# Side-chain changes in a minibinder against a DUF4186 domain-containing protein

The target is a DUF4186 domain-containing protein from Actinomycetes.

Target sequence: MPDPAEIDDRIDRATARPFGRRFHLRGRERATAELRGQQTMRAHAAEIIAERLAPAEPRNDGRQTPYRNHPVFVAQHATATCCRNCLETWHGIAKGHRLDRGERAYVVEVIGRWIDRGLETSTAGRTRGAPPRAGREGGPEGGG

Starting binder sequence: SIEEEFSALSAEESEALADELLAEIDELYAIEEANGGRLTPEDAEALDSAIDQANTIQFVMDRQELEREAQ

The two are predicted to dock like this:
């Protein structure tokens, strides 16, 4: 059973990596997550993980996770859940077996919590920096 | 191997390479979007190669970070 504090610690370590720091929930991916909601994002993550990462020997070690176009893909790179080597290194999930139900649920929760954090931070504060057409048009920056 | 080549890079060189690769990936995605979701065969191959290299430099940088943490 995953300890919530342990999950948060692993997300913090992954997102602090030199490479991981480059990934943020913004633009079109943020807009998708806002529109679809937290439950849908976890459902999409479950499908993607089961198909692309869970196999015992996934194609290219799972190193075919796209970098854009879905909030789950961005989350995977930010949280080091993008390939089986990343899972072993940062999450302690060994290579060489199909991910079991508990392992898949853990990975989905890591992804989902990262997306939730992105949505909560921007919801609590105003979002800026996005191009006018990246996720929303109109409206002045800030303002309520 | 590409992993062996990237392992020889300094931390500064690895950061610069990661930035370059992610910028190339973003550029190719922008081209794809501008062309109705399509890429030429050449650009599609370049995107696949850039993604593979970005994944590889990630592993190198991650290993270097873990080695620093162990010291």
């Amino acid at each position: 059973m995953p300890d919530p504090a342990e999950i948060d610690d692993r997300i913090d370590r992954a997102t602090a990596r030199p490479f991981g720091r480059r990934f943020h929930l913004r633009g079109r991916e943020r807009a998708t997550a806002e529109l679809r909601g937290q439950q849908t994002m976890r459902a999409h993550a479950a499908e993607i993980i089961a198909e692309r990462l869970a196999p015992a020997e996934p194609r290219n070690d799972g190193r075919q996770t796209p970098y854009r176009n879905h909030p789950v893909f961005v989350a995977q790179h930010a949280t080091a859940t993008c390939c089986r080597n990343c899972l072993e290194t940062w999450h302690g999930i060994a290579k060489g077996h199909r991910l079991d139900r508990g392992e898949r649920a853990y990975v989905v929760e890591v992804i989902g919590r990262w997306i939730d954090r992105g949505l909560e931070t921007s919801t609590a504060g105003r979002t800026r920096g996005a191009p006018p057409r990246a996720g929303r048009e109109g409206g002045p920056e800030g303002g309520g | 191997s590409i992993e062996e080549e990237f392992s020889a890079l300094s931390a500064e060189e690895s950061e610069a390479l990661a930035d370059e690769l992610l910028a190339e990936i973003d550029e190719l995605y922008a081209i794809e979007e501008a062309n109705g979701g399509r890429l030429t065969p050449e650009d599609a191959e370049a995107l696949d190669s850039a993604i593979d290299q970005a994944n590889t430099i990630q592993f190198v940088m991650d290993r270097q970070e873990l080695e620093r943490e162990a010291q």

All structures and effects on binding are computed by a model, and none is measured.

## Helix 3 and the contacts around target R22 and Y67

The first mutant carries L47F, a change in binder helix 3 at a leucine with no persistent target contact. It scores above the starting design and becomes the parent sequence. F47 makes no steady contact with the target either, so the interface does not explain the predicted gain. The larger ring may improve packing within the binder.

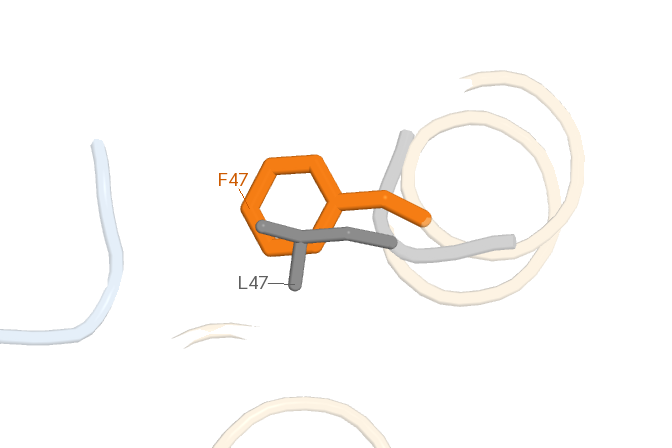
Binder change L47F, with the old side chain in gray and the new one in orange; target residues, blue in other close-ups, are too distant to be drawn. These views use one predicted model apiece and draw its polar contacts as dashes; the text follows the consensus of the predictions, so the two can differ.

I25S places a serine in helix 2, where the isoleucine rests against target Y67. The predicted loss is large, and the parent sequence is kept. The model cannot place this mutant on the target with confidence, leaving its contacts unknown. A small polar side chain probably fails to supply the nonpolar surface that isoleucine offers the tyrosine ring.

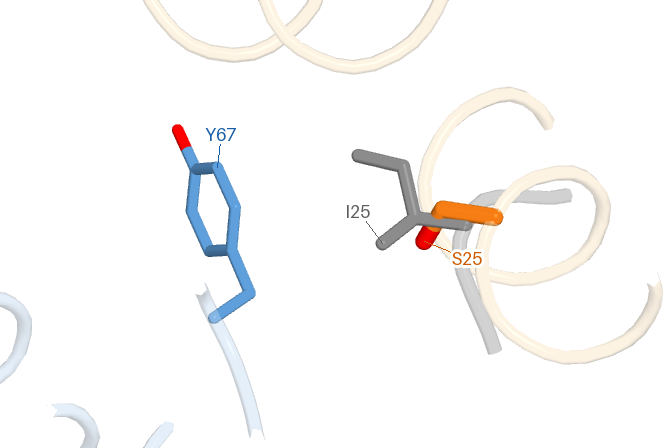
Binder change I25S beside target Y67, with the mutant laid onto the parent's pose.

E15K/D26S replaces two acids in helix 2. Binder E15 forms salt bridges with target R21 and R22, also meeting R22 through packing and a backbone hydrogen bond, while binder D26 pairs with target R68. The mutant scores below the parent sequence and is set aside. K15 only leans against target R22, S26 makes a hydrogen bond to target R68, and binder A18 loses contact with target R22. The loss of charge pairing with these arginines is a likely cause, although the two changes cannot be separated.

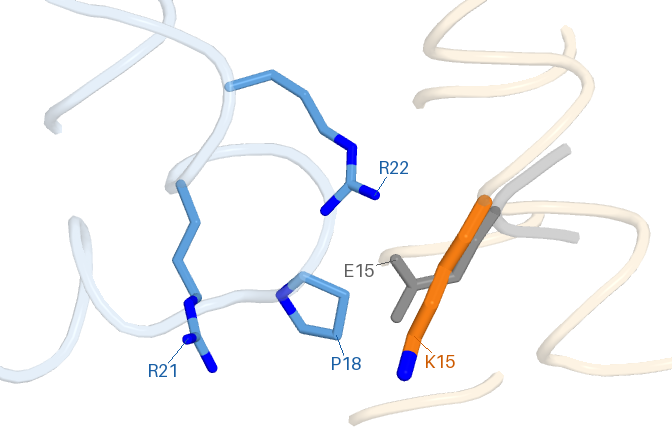
Binder change E15K with target P18, R21 and R22.

In helix 3, N55W replaces an asparagine that lies against target R63 and hydrogen-bonds to target Y67. The result is about level with the parent sequence, which stays in place. W55 keeps the contact with target R63 but lacks the hydrogen bond. The site appears to have room for a large ring, whose packing may offset the missing polar interaction.

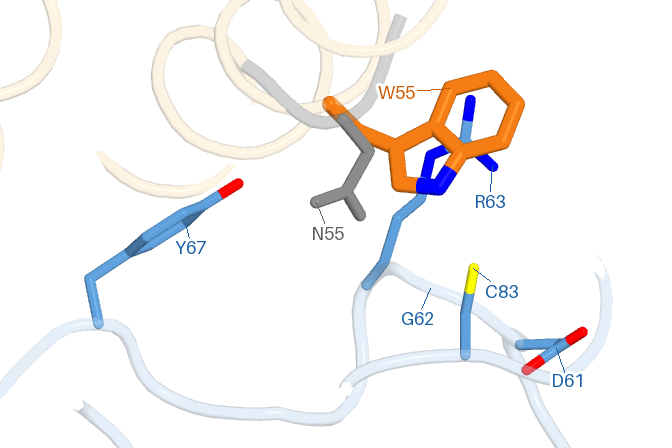
Binder change N55W among target D61, G62, R63, Y67 and C83.

R68K alters the binder's own R68, which sits near the end of helix 3 and only grazes target P18. Predicted binding is essentially unchanged, and the change is not carried forward. The lysine has no lasting target contact, consistent with a peripheral position where either basic residue serves.

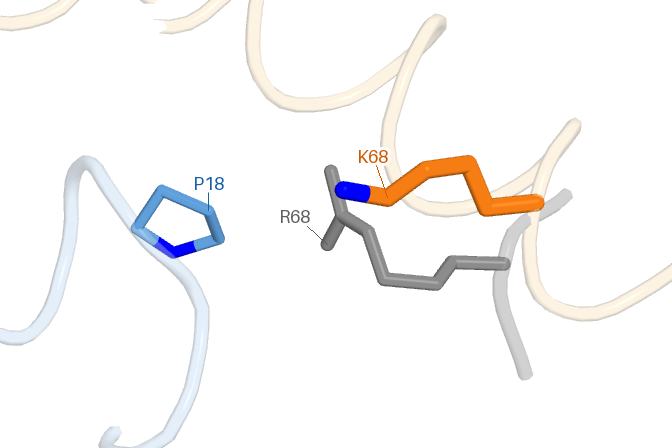
Binder change R68K near target P18.

## The target's 61–69 loop and the surrounding arginines

D19Y/Y29I changes two positions in helix 2. Binder D19 forms a salt bridge with target R22, and binder Y29 hydrogen-bonds to the backbone of target Y67 while lying along target R68. This mutant scores far below the parent sequence and is dropped. No reliable bound arrangement emerges for it. Tyrosine lacks the charge of aspartate, and an isoleucine side chain cannot form a hydrogen bond, so either change could be responsible.

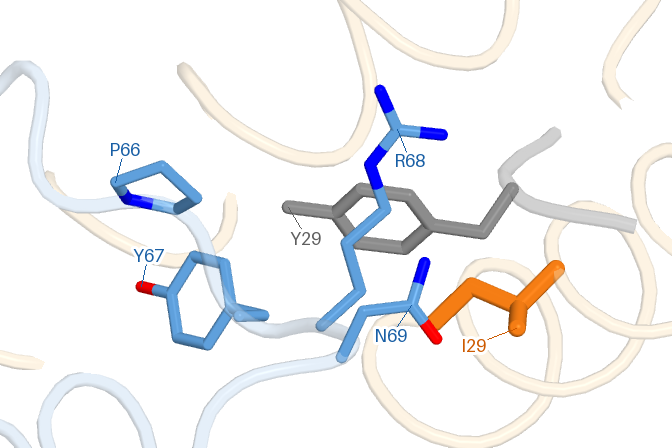
Binder change Y29I with target P66, Y67, R68 and N69.

E33A/D62E involves both interface helices. Binder E33 pairs with target R28, while binder D62 sits against target R17 and W90 and forms a salt bridge with the arginine. A large predicted loss follows, and neither change is kept. A33 has no steady target contact, and E62 retains target R17 but leaves W90. Binder E69 also loses its salt bridge to target R13, while binder Y29 gains contact with target N69. Both the removal of one acid and the lengthening of the other may contribute.

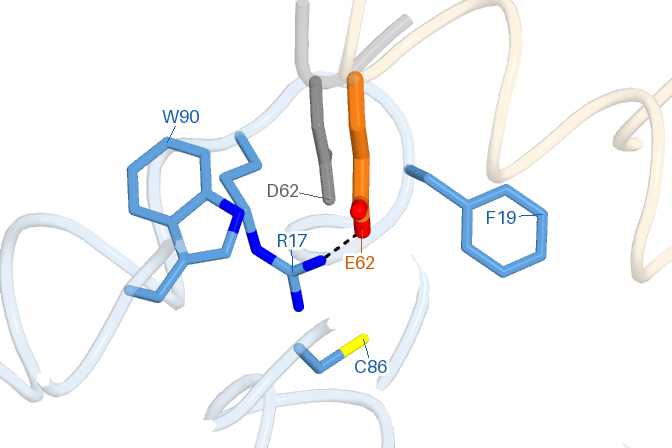
Binder change D62E with target R17, F19, C86 and W90.

N55H/T56I alters neighbors in helix 3. Binder N55 contacts target R63 and hydrogen-bonds to target Y67, whereas binder T56 has no regular partner on the target. The pair yields a predicted gain and joins L47F in the parent sequence. H55 settles against target G62 and R63, and I56 just brushes that arginine. Target R63 also gains packing from binder I51 and a salt bridge from binder D52, although binder A18 loses contact with target R22. Fuller engagement of target R63 plausibly explains the gain, but neither change can be credited alone.

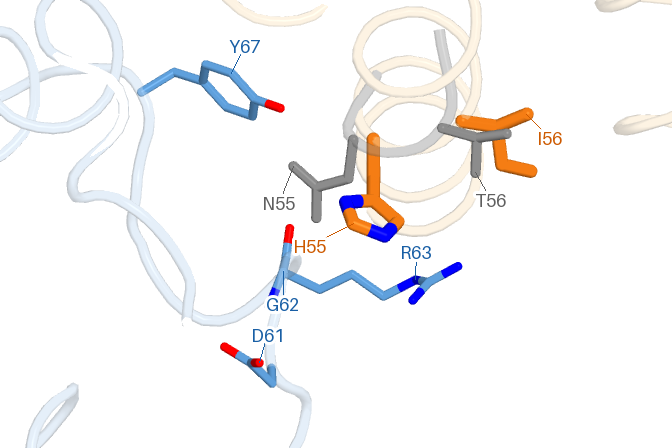
Binder changes N55H/T56I with target D61, G62, R63 and Y67.

L22M substitutes a helix 2 leucine that nestles among target R22, F23 and Y67. The mutant scores below the new parent sequence, so leucine stays. Methionine reaches target F23 and Y67 but no longer R22. Binder E15 loses its packing with target P18 and R22, and binder I51 with target R63, while binder A18 regains target R22. The branched leucine seems to fill this site better than a flexible, unbranched chain of similar size.

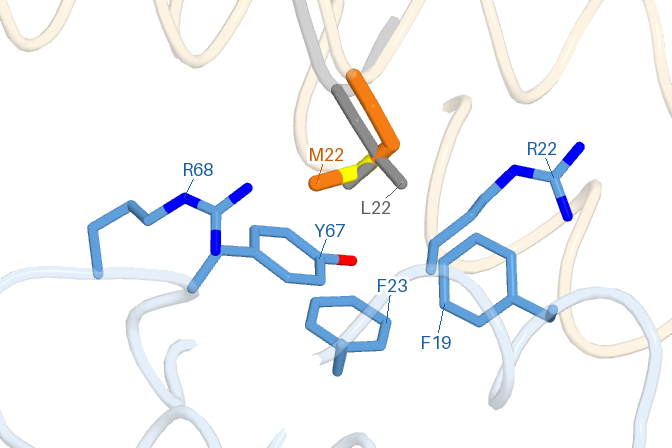
Binder change L22M among target F19, R22, F23, Y67 and R68.

E15Q/H55Q introduces two glutamines. In the parent sequence, binder E15 touches target P18 and R22 and forms salt bridges with target R21 and R22, and binder H55 lies against target G62 and R63. The model predicts a large loss, and the mutant is discarded. Its placement on the target is too uncertain for contacts to be read. Neutralizing position 15 would remove its charge pairing and replacing the histidine would remove a flat packing surface, and either or both may matter.

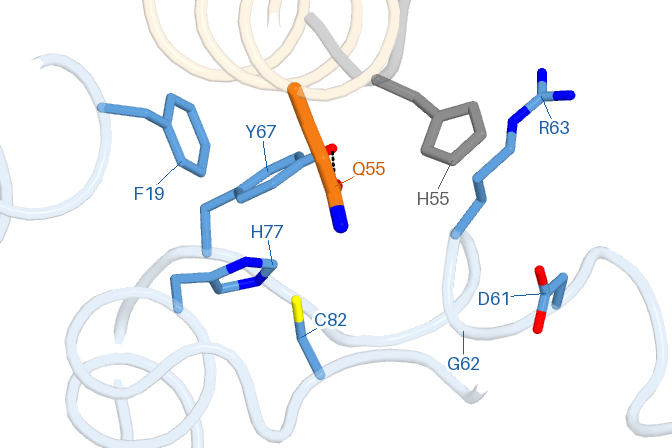
Binder change H55Q with nearby target residues, including G62, R63 and Y67.

F6W/D52T combines a change in helix 1, where binder F6 has no stable target contact, with replacement of the aspartate that pairs with target R63. It scores about the same as the parent sequence and is not adopted. W6 likewise makes no steady contact, and T52 only skims target R63. The salt bridge from position 52 therefore looks dispensable, unless the tryptophan compensates indirectly.

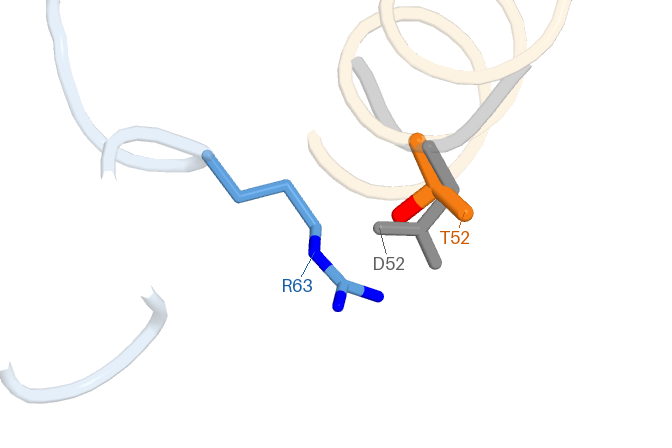
Binder change D52T beside target R63.

## The target surface from P18 and W90 across to Y67

E65D shortens a helix 3 glutamate that rests on target P18. The mutant falls far below the parent sequence, which is retained. D65 still contacts the proline, but binder E15 no longer does, and the hydrogen bond that binder D62 makes to target W90 in this parent disappears. Since the charge is conserved, the extra methylene of glutamate may help seat this end of the binder.

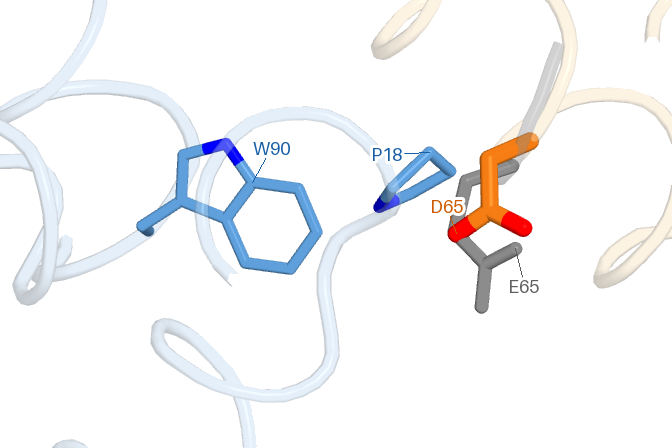
Binder change E65D with target P18 and W90.

Y29F removes the hydroxyl from the binder tyrosine that hydrogen-bonds to the backbone of target Y67 and lies against target R68. The outcome is a large predicted loss, and tyrosine is kept. F29 contacts target N69 instead. Further away, binder E15 parts from target P18, binder I51 parts from target R63, and binder D62 loses its hydrogen bond to target W90. Because only the hydroxyl differs, its bond to the target backbone probably anchors the ring and helps align the wider interface.

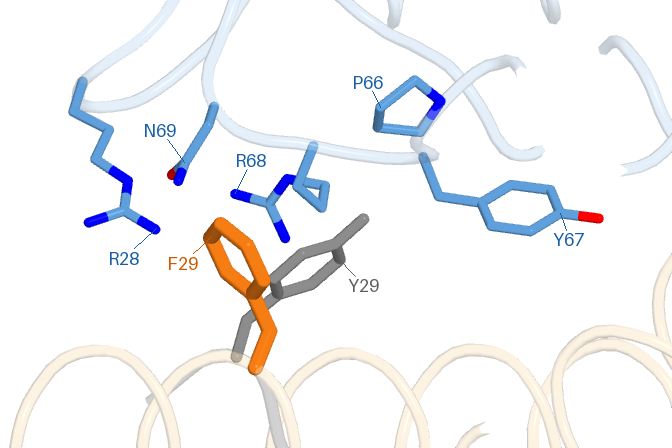
Binder change Y29F with target R28, P66, Y67, R68 and N69.

A11E/D52T puts an acid in place of binder A11, a helix 2 residue without a steady target contact, and again replaces the aspartate paired with target R63. This combination scores far below the parent sequence and is not retained. E11 finds no regular partner, T52 lightly touches target Y67, and binder E15 loses contact with target P18. D52T is tolerated alongside F6W, which points to A11E or to the combination, but the contacts offer no clear mechanism.

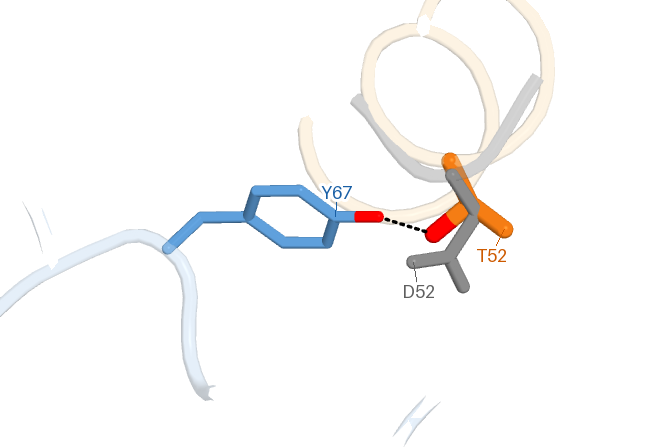
Binder change D52T near target Y67, with the parent binder laid onto the mutant's pose.

L66F introduces an aromatic ring where a helix 3 leucine meets target T89 and W90. Predicted binding drops sharply, so the parent sequence stands. F66 touches the same target residues, and the contacts do not account for the loss. One possibility is that the larger, rigid ring fits this surface less well.

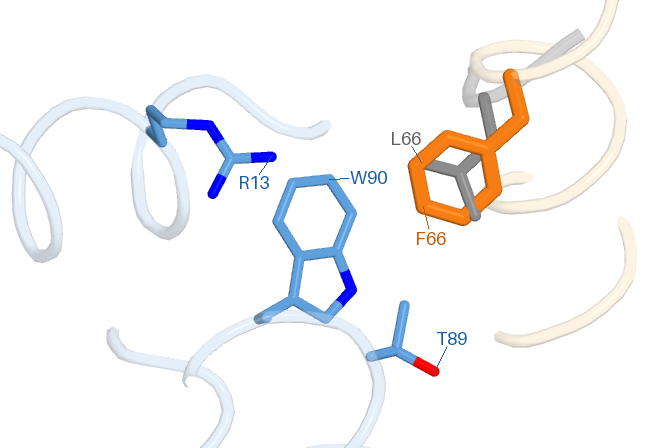
Binder change L66F with target R13, T89 and W90.

D26W/Y29R changes the binder residues that flank target R68. D26 forms a salt bridge with it, and Y29 lies against it while hydrogen-bonding to the backbone of target Y67. The mutant scores far below the parent sequence and is set aside. W26 contacts target R68 without charge pairing, and R29 makes only glancing contact with target N69. Loss of the tyrosine's hydrogen bond could suffice, as Y29F suggests, and a more positive surface beside the target arginine may add to the cost.

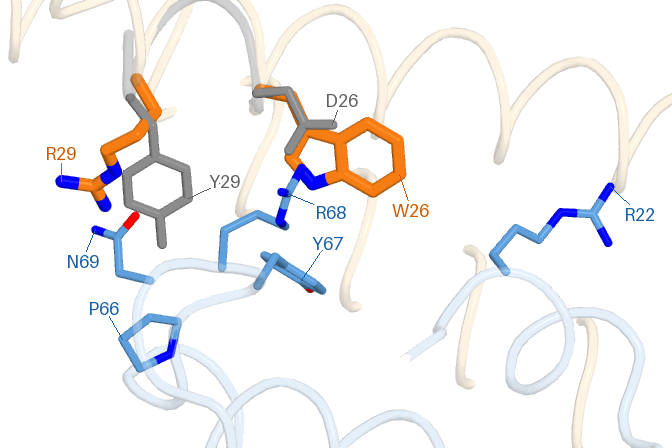
Binder changes D26W/Y29R with target R22, P66, Y67, R68 and N69.

## The target segment from R17 to R22

A18V enlarges a helix 2 alanine that sits against target F19. A large loss is predicted, and alanine remains. Valine touches both target F19 and R22, but binder M61 loses contact with target F19, and binder E15 with target P18. The added bulk may wedge the surfaces apart, and a β-branched residue is also less suited to a helix.

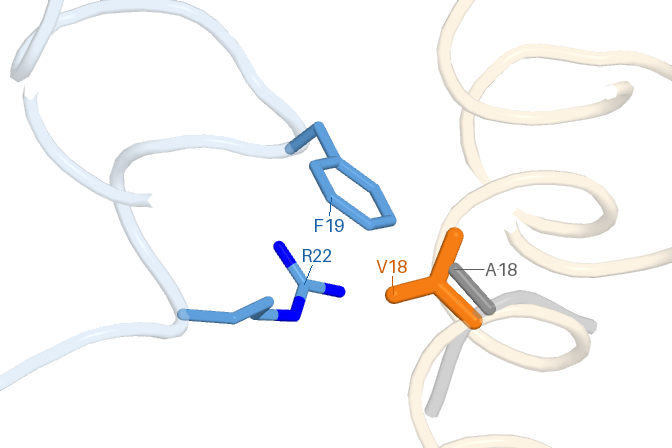
Binder change A18V with target F19 and R22.

D19E/E65Q lengthens the binder aspartate paired with target R22 and neutralizes the glutamate resting on target P18. It scores far below the parent sequence, and both changes are dropped. E19 makes only marginal contact with target R22, whereas Q65 stays on the proline. Packing is lost between binder E15 and target R22 and between binder I51 and target R63, as is the hydrogen bond from binder D62 to target W90. The broken salt bridge is a plausible cause, though the missing charge at position 65 may also count.

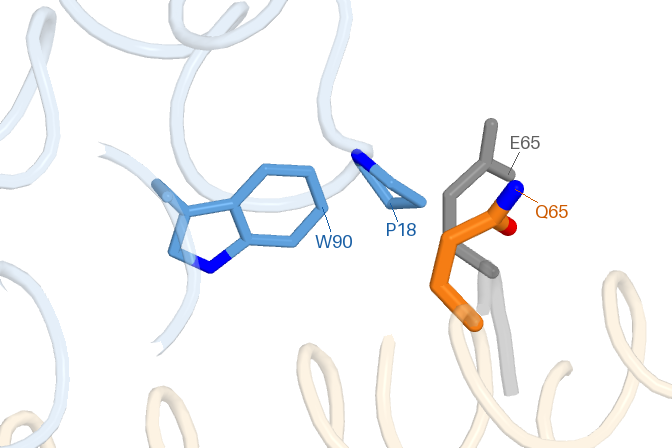
Binder change E65Q with target P18 and W90.

D62E, now on its own, extends the binder aspartate that forms a salt bridge with target R17 and both hydrogen-bonds to and lies against target W90. The predicted loss is large, and the parent sequence is unchanged. E62 keeps the salt bridge and the hydrogen bond, but its packing moves from target W90 to R17, and binder E15 loses target P18. Both mutants containing E62 lack its packing against the tryptophan, suggesting that the shorter acid better matches the spacing here.

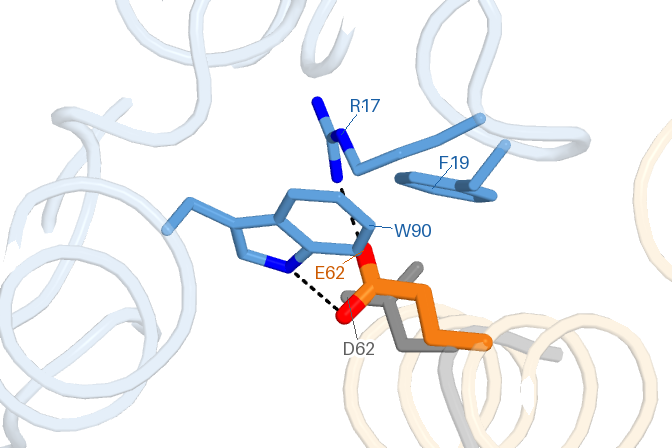
Binder change D62E with target R17, F19 and W90.

## The interface as a whole

The best design carries L47F/N55H/T56I. It scores far above the starting design, and its interface is predicted with confidence.

Final binder sequence: SIEEEFSALSAEESEALADELLAEIDELYAIEEANGGRLTPEDAEAFDSAIDQAHIIQFVMDRQELEREAQ

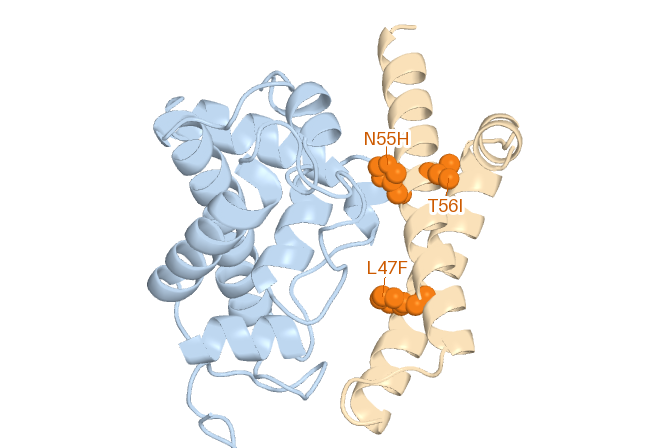
The final complex, with the target in pale blue, the binder in pale orange and the side chains of L47F/N55H/T56I as orange spheres.

The predictions favor a binder that meets this target's arginines with acids. Binder E15 pairs with target R21 and R22, D19 with target R22, D26 with target R68, E33 with target R28, D62 with target R17, and E69 with target R13. Most of these are tested only in double mutants and E69 is never varied, so their individual weights are uncertain. The pairing of binder D52 with target R63 appears less important.

Among the charges, the predictions favor closely fitted side chains on the binder: a small alanine at 18 against target F19, leucine at 22 and isoleucine at 25 around target Y67, and leucine at 66 against target T89 and W90. Binder position 29 calls for tyrosine, whose hydroxyl reaches the target backbone. Histidine at 55 and isoleucine at 56 are favored as a pair near target R63, as is phenylalanine at 47 outside the contact surface.

The modelled results argue against removing the helix 2 acids, placing a small polar residue at binder position 25, adding bulk at 18 or 66, or giving up the hydroxyl at 29. They also argue against treating the two acids as interchangeable, favoring aspartate at binder position 62 and glutamate at 65.